Researcher: The target is the rod shape-determining protein MreD: MNTSAGAGGLGVAALRRYVLTVAAGNLAWEVLQLPLYHIWYHAGLLRLAFIALAGTSGDIPIAIVSLVCAFSLFGRERAAPPISPAVAWTTIAIGLVYTIGSEMVHLRLGTWHYAALMPRLPLLGVGLGPTLQWVAIPPLALRAAGGRFLPRHRSGTG

The starting minibinder is: DELIYLFKENFKIVKATEKLFKDYNDDDDDDDSEEKKRKLKKNVLFKAFSQIIKSNAFLIELFLSN

All structures and binding outcomes discussed here come from computation, not experiment.

The first mutant is K22->D/S55->A/F63->M. Binder K22 grazes target V12, S55 hydrogen-bonds to target S57 and G58, and F63 nestles among target I39, I51, T111 and W112. Should this combination be avoided?

Modeller: Not necessarily; it's predicted to be neutral, so the parent sequence stays. Alanine gives up the hydrogen bonds. Methionine loses target T111 but keeps the other contacts, including a backbone bond to target R47, suggesting that a flexible hydrophobic chain can replace the ring.

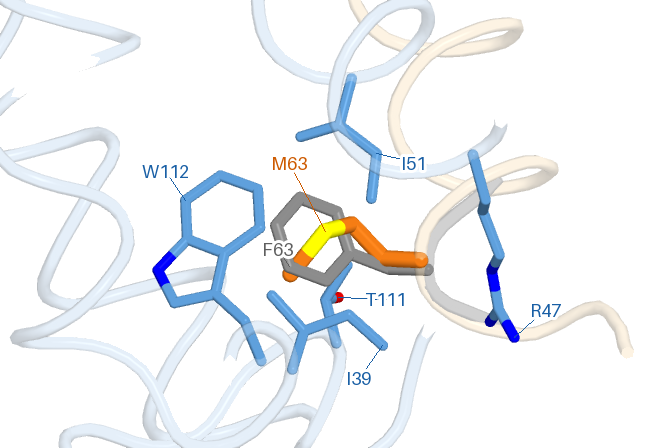
F63->M among target I39, R47, I51, T111 and W112, with the old side chain gray, the new one orange and target residues blue. Throughout, dashed lines are the polar contacts of just the one model drawn; the discussion ignores those that don't recur across predictions.

Researcher: Binder L20 rests on target V68, N25 brushes target G11, and L59 meets target I51, A54 and W112. If we make L20->Y/N25->F/L59->M, do we lose affinity?

Modeller: No, predicted affinity is kept, but without a gain nothing carries forward. Y20 still covers target V68, F25 settles against target G11, and M59 trades target W112 for G55. These positions seem to accommodate other largely nonpolar shapes.

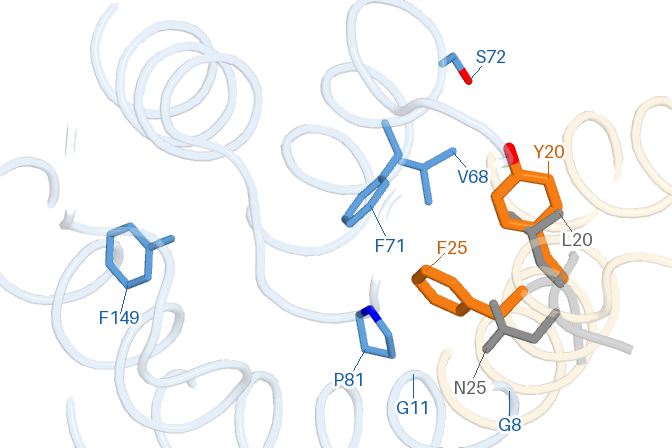
N25->F and L20->Y with target G11, V68, F71 and S72.

Researcher: Binder N56 hydrogen-bonds to target Y98, F58 touches target A54, and binder I60 meets target H106 and T111. Real talk, is N56->D/F58->Y/I60->V bad news for binding?

Modeller: No, good news: predicted binding rises, and this becomes the parent sequence. D56 bonds to target H106 instead, Y58 stays on target A54, and V60 keeps only target T111, which binder F63 releases. A carboxylate accepts hydrogen bonds well and may suit the histidine, though no mutation can be credited alone.

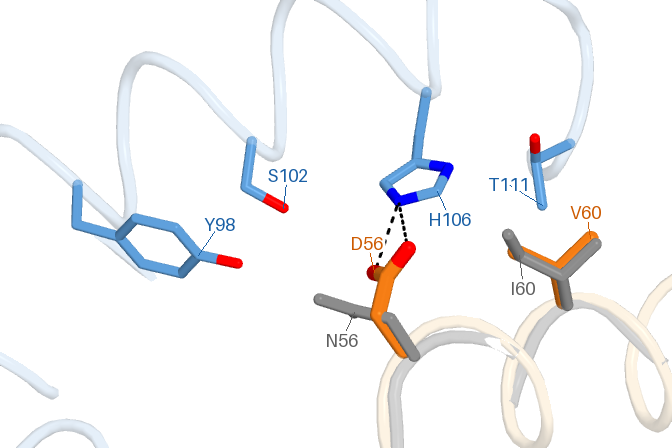
N56->D and I60->V beside target Y98, S102, H106 and T111.

Researcher: Binder I13 lies against target I64; in the loops, D26 has no lasting partner and N66 touches target R47. Should I13->V/D26->E/N66->M be avoided?

Modeller: Yes, predicted binding drops sharply. The mutant can't be placed reliably, so there are no new contacts to explain why.

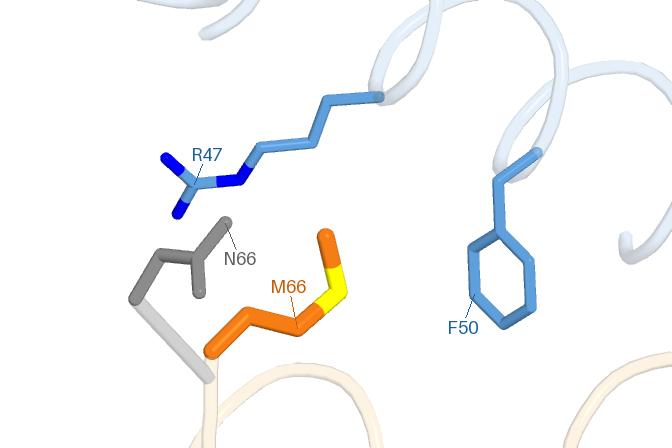
N66->M near target R47 and F50.

Researcher: Binder L3 contacts target F50, L53 and A54, F21 contacts target L67 and F71, and N66 meets target R47. If we make L3->F/F21->E/N66->F, do we lose affinity?

Modeller: Yes, predicted affinity falls. F3 keeps the same partners, F66 only skims target R47, and E21 turns to bond with the backbone of target L10. A charge in place of the ring plausibly costs useful hydrophobic packing, though the other mutations may contribute.

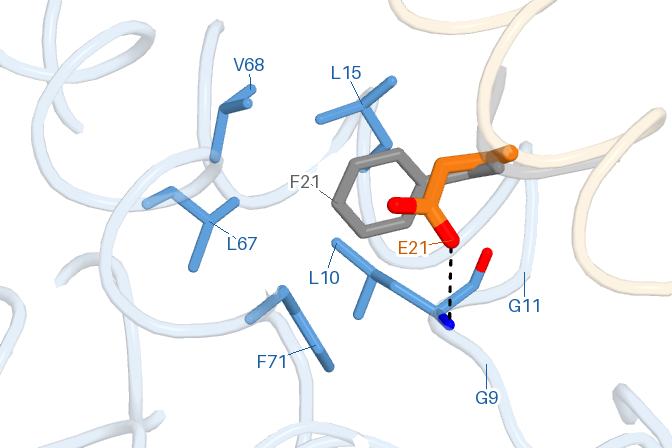
F21->E with target L10, L15, L67 and F71.

Researcher: Binder F21 sits on target L67 and F71, K41 touches target V68 and bonds to S72, and F63 meets target I39, I51 and W112. Is F21->I/K41->H/F63->L bad news?

Modeller: Yes, modelled binding suffers badly. I21 moves to target G11 and L15, while H41 loses the hydrogen bond. L63 keeps its packing, but neither its backbone nor binder L62's still bonds to target R47. Losing both phenyl rings and these polar links may add up.

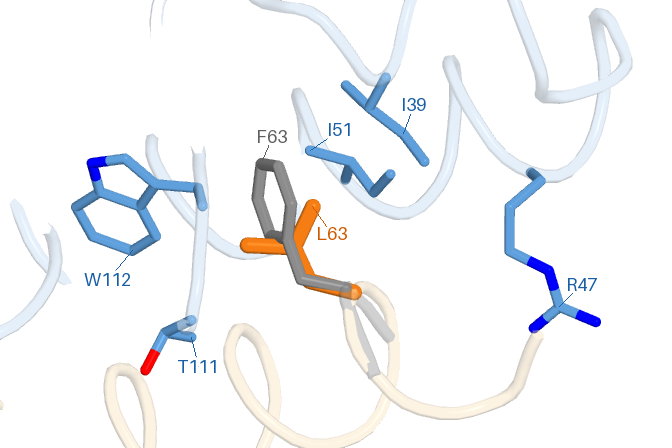
F63->L among target I39, R47, I51 and W112.

Researcher: Binder E18 forms a salt bridge with target R16 and touches target V12 and L15, while D56 bonds to target H106. Should E18->T/D56->G be avoided?

Modeller: Yes, predicted binding drops steeply, and no dependable bound structure emerges. Both acidic groups had partners, so their removal is a likely cause; glycine may also loosen the second helix.

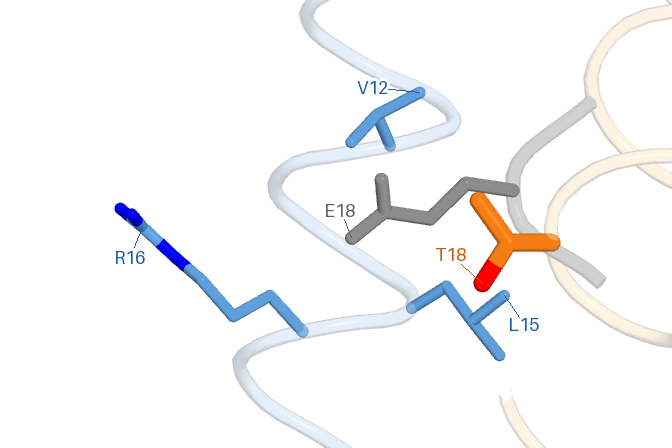
E18->T beside target V12, L15 and R16.

Researcher: Binder Y24 touches target A79, K41 engages target V68 and S72, and L64 rests on target T111. If we make Y24->K/K41->M/L64->Y, do we lose affinity?

Modeller: No, computed affinity holds, and the parent sequence is unchanged. K24 finds no regular partner, M41 lies against target V68 and S72, and Y64 keeps target T111. Nonpolar length at position 41 may matter more than the hydrogen bond.

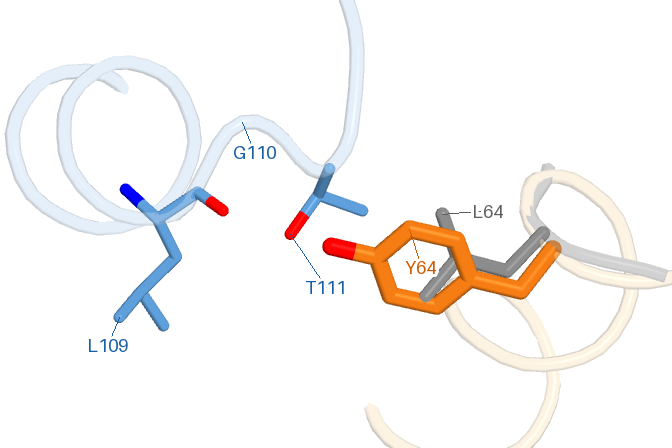
L64->Y near target L109, G110 and T111.

Researcher: Binder S55 bonds to target S57, while L59 and F63 share target I51 and W112. Real talk, is S55->A/L59->H/F63->M bad news for binding?

Modeller: No, the prediction is neutral news, and the mutant isn't adopted. A55 loses the bond, H59 keeps leucine's partners and adds target G55, and M63 preserves the ring's contacts. The patch apparently remains adequately covered.

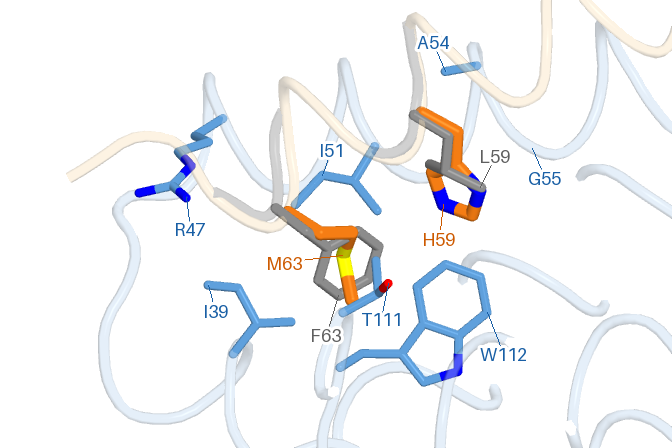
F63->M and L59->H among target I39, I51, A54, G55 and W112.

Researcher: Binder Y24 leans on target A79, and Q51 on target P61. Should Y24->A/Q51->G be avoided?

Modeller: Yes, binding is predicted to drop heavily, with the binder's placement left uncertain. Since lysine was tolerated at 24, suspicion leans toward glycine, which removes a contacting side chain and can destabilize a helix.

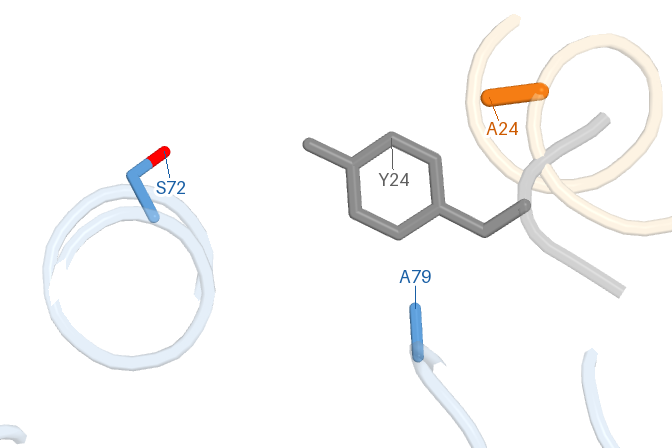
Y24->A near target S72 and A79, with the mutant overlaid on the parent's pose.

Researcher: Binder L45 covers target V65 and V68, and F63 meets target I39, I51 and W112. The backbones of binder F63 and S65 bond to target R47. If we make L45->K/F63->I/S65->R, do we lose affinity?

Modeller: Yes, predicted affinity falls a long way. Without a trustworthy complex, reasons are guesses: lysine brings charge to a hydrophobic surface, arginine could repel target R47, and branched isoleucine may fit poorly.

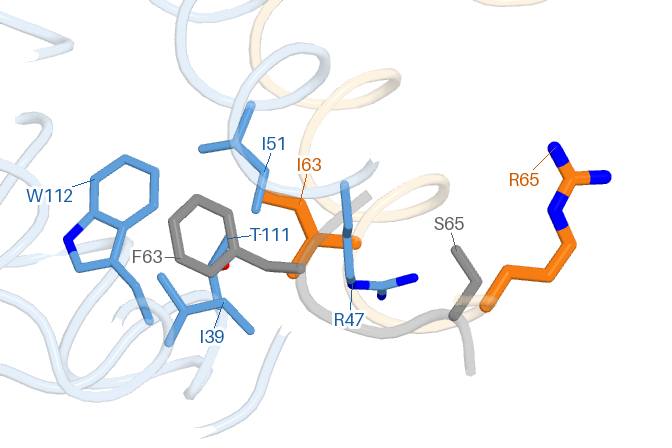
F63->I and S65->R with target I39, R47, I51 and W112.

Researcher: Binder F7 spans target L53, T56, S57 and I60, Q51 touches target P61, and L59 meets target I51, A54 and W112. Is F7->M/Q51->F/L59->F bad news?

Modeller: Yes, computed binding suffers greatly. Both new rings retain their positions' partners, but M7 merely brushes target S57. Binder S55 also loses its hydrogen bond, and L64 leaves target T111. Lost packing at position 7 is a plausible cause, as is added bulk disturbing the second helix.

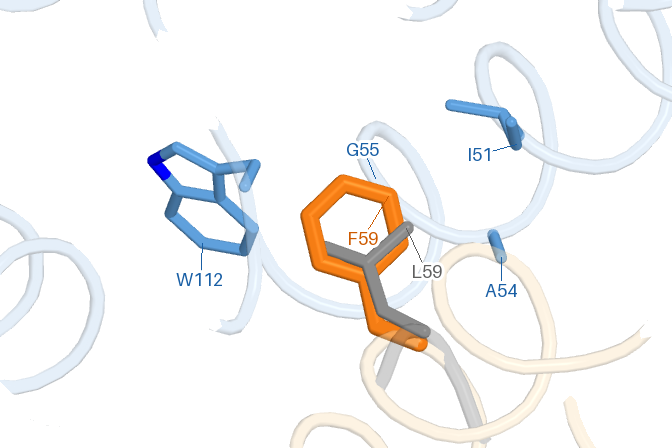
L59->F among target I51, A54, G55 and W112.

Researcher: Binder D1 has no persistent contact, and V14, in the first helix, touches target V19. Should D1->S/V14->I be avoided?

Modeller: No, it boosts predicted binding greatly, and both mutations enter the parent sequence. S1 remains free, I14 still meets target V19, and binder S55 gains a bond to the backbone of target S57. Isoleucine's extra carbon may fill the space better, but the mutations aren't separated, and the contacts hardly explain so large a gain.

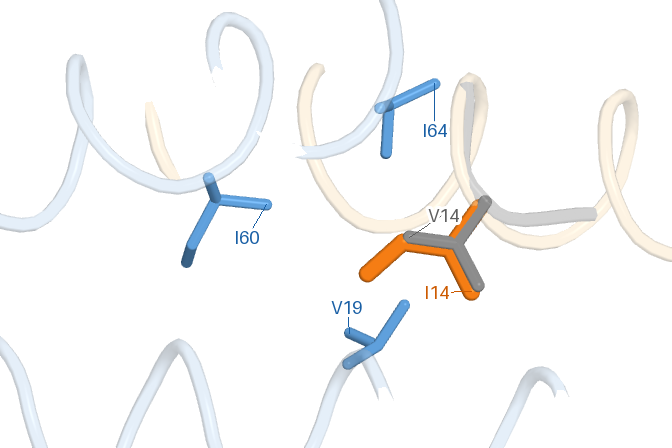
V14->I beside target V19, I60 and I64.

Researcher: Binder K22 now skims target G8 and V12, and Y24 skims target F71, R76 and A79. If we make K22->D/Y24->L, do we lose affinity?

Modeller: Yes, modelled affinity falls sharply. D22 disengages, L24 presses against target F71 and S72, and the binder shifts, separating its F7 from target L53. K22->D appeared in a neutral mutant earlier, so leucine may be drawing the helix into a poorer position.

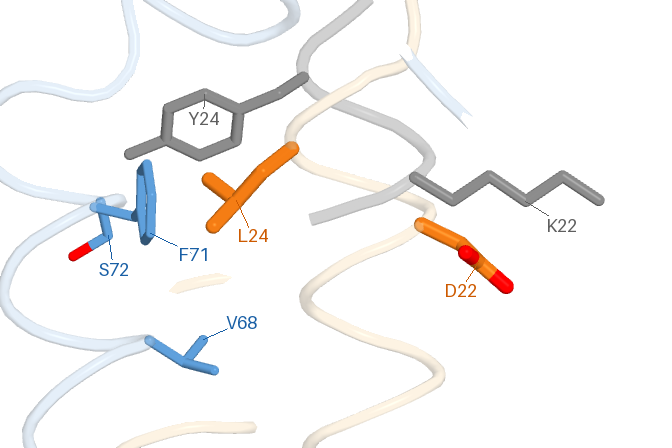
Y24->L and K22->D near target V68, F71 and S72, with the parent overlaid on the mutant's pose.

Researcher: Binder K8 lacks a stable partner, while S55 bonds to both the side chain and backbone of target S57. Real talk, is K8->A/S55->A bad news for binding?

Modeller: No, it's predicted to be neutral, and the parent sequence stands. A55 makes only glancing contact with target A54, S57 and G58. Every mutant carrying it has been neutral, suggesting that serine's bonds add little, or that alanine's preference for helices compensates.

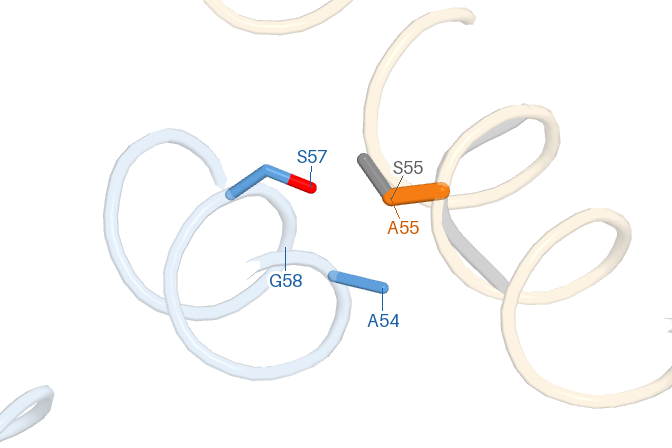
S55->A beside target A54, S57 and G58.

Researcher: Binder K19 doesn't consistently reach the target, and L59 contacts target I51, A54, G55 and W112. Should K19->E/L59->Q be avoided?

Modeller: Not necessarily; expected binding is similar, so neither carries forward. Q59 keeps target A54 and W112 and bonds to the backbone of target I51, perhaps offsetting the reduced hydrophobic contact.

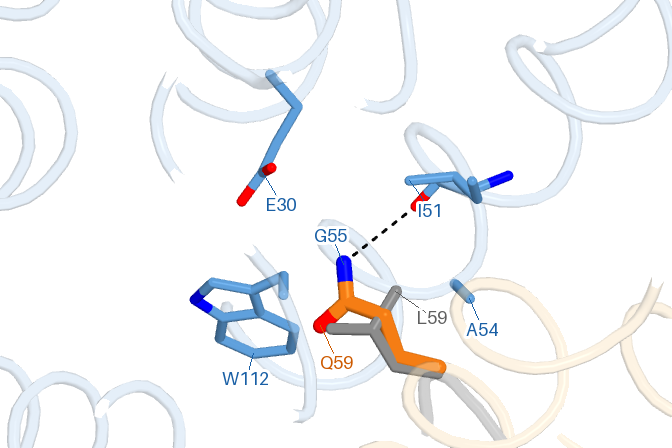
L59->Q with target E30, I51, A54, G55 and W112.

Researcher: Binder F7 lies across target L53, T56 and S57, and I14 meets target V19. If we make F7->L/I14->S, do we lose affinity?

Modeller: Yes, predicted affinity falls steeply. The binder repositions, with L7 only grazing target L53 and S57, and S14 faintly contacting target I60, P61 and I64. Shrinking both side chains probably removes hydrophobic support for the first helix.

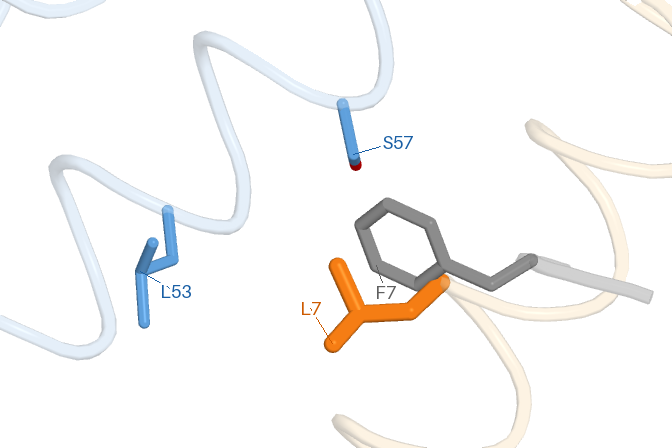
F7->L near target L53 and S57, with the parent overlaid on the mutant's pose.

Researcher: Binder L59 sits among target I51, A54, G55 and W112, and S65's backbone bonds to target R47. Is L59->Q/S65->A bad news?

Modeller: No, it's neutral news in the predictions, leaving the parent sequence in place. Q59 again bonds to target I51's backbone, though it loses target W112. A65 retains the bond to target R47, presumably because that needs only the main chain.

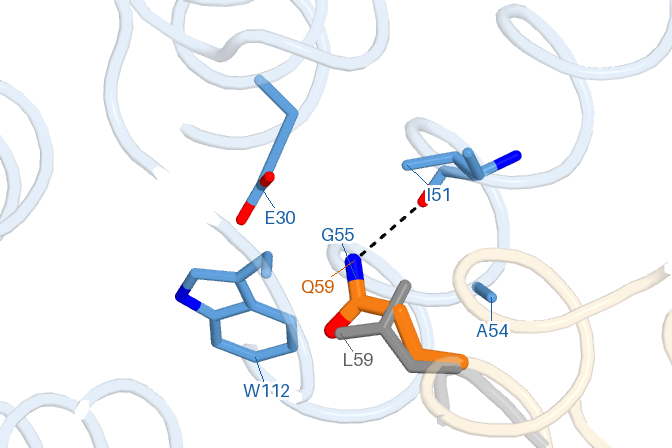
L59->Q beside target I51, A54, G55 and W112.

Researcher: Binder L3 contacts target F50, L53 and A54, while V44 lightly brushes target I64 and V68. Should L3->I/V44->K be avoided?

Modeller: Yes, computed binding drops severely. I3 keeps only target F50, K44 finds no lasting partner, and the binder moves, parting its I13 from target I64. Branching nearer the backbone at 3, or charge beside a hydrophobic surface at 44, could be responsible.

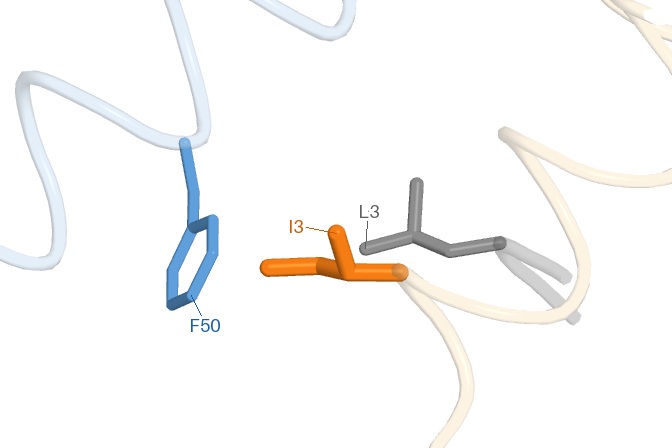
L3->I near target F50, with the parent overlaid on the mutant's pose.

Researcher: Which design comes out best overall?

Modeller: The one carrying D1->S/V14->I/N56->D/F58->Y/I60->V, which has a confidently modelled interface and is predicted to bind far better than the start. Its sequence is: SELIYLFKENFKIIKATEKLFKDYNDDDDDDDSEEKKRKLKKNVLFKAFSQIIKSDAYLVELFLSN

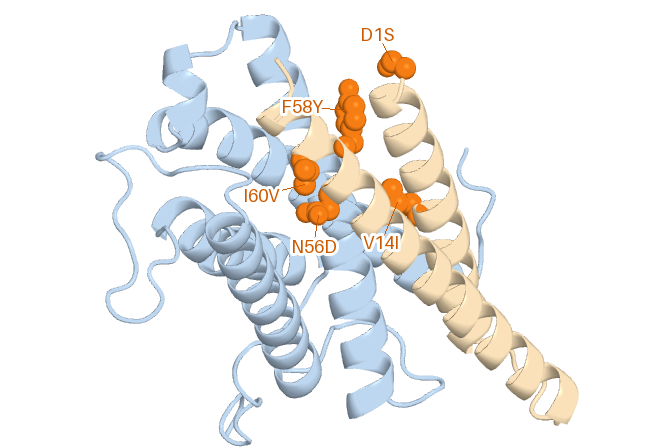
The whole final complex, with the target pale blue, the binder pale orange and side chains that differ from the start as orange spheres.

Researcher: What does this target want from a binder?

Modeller: The predictions favor two helices with broad hydrophobic contact and a few polar partners, although grouped mutations make each position's role an inference. On the first helix, they favor leucine at 3 and phenylalanine at 7 around target L53, isoleucine at 14 against target V19, glutamate at 18 facing target R16, and phenylalanine at 21 on target L67 and F71.

On the second, they favor leucine at 45 over target V65 and V68, glutamine at 51 on target P61, and aspartate at 56 facing target H106. Phenylalanine or methionine suits 63, among target I39, I51 and W112, with the nearby backbone bonding to target R47. Binder position 55 tolerates alanine, and 59 accepts methionine, histidine or glutamine.

The predictions disfavor shrinking the first helix's hydrophobic anchors, introducing charges against nonpolar patches, and putting glycine in the second helix. They also caution against gaining a local contact at the cost of shifting the whole binder.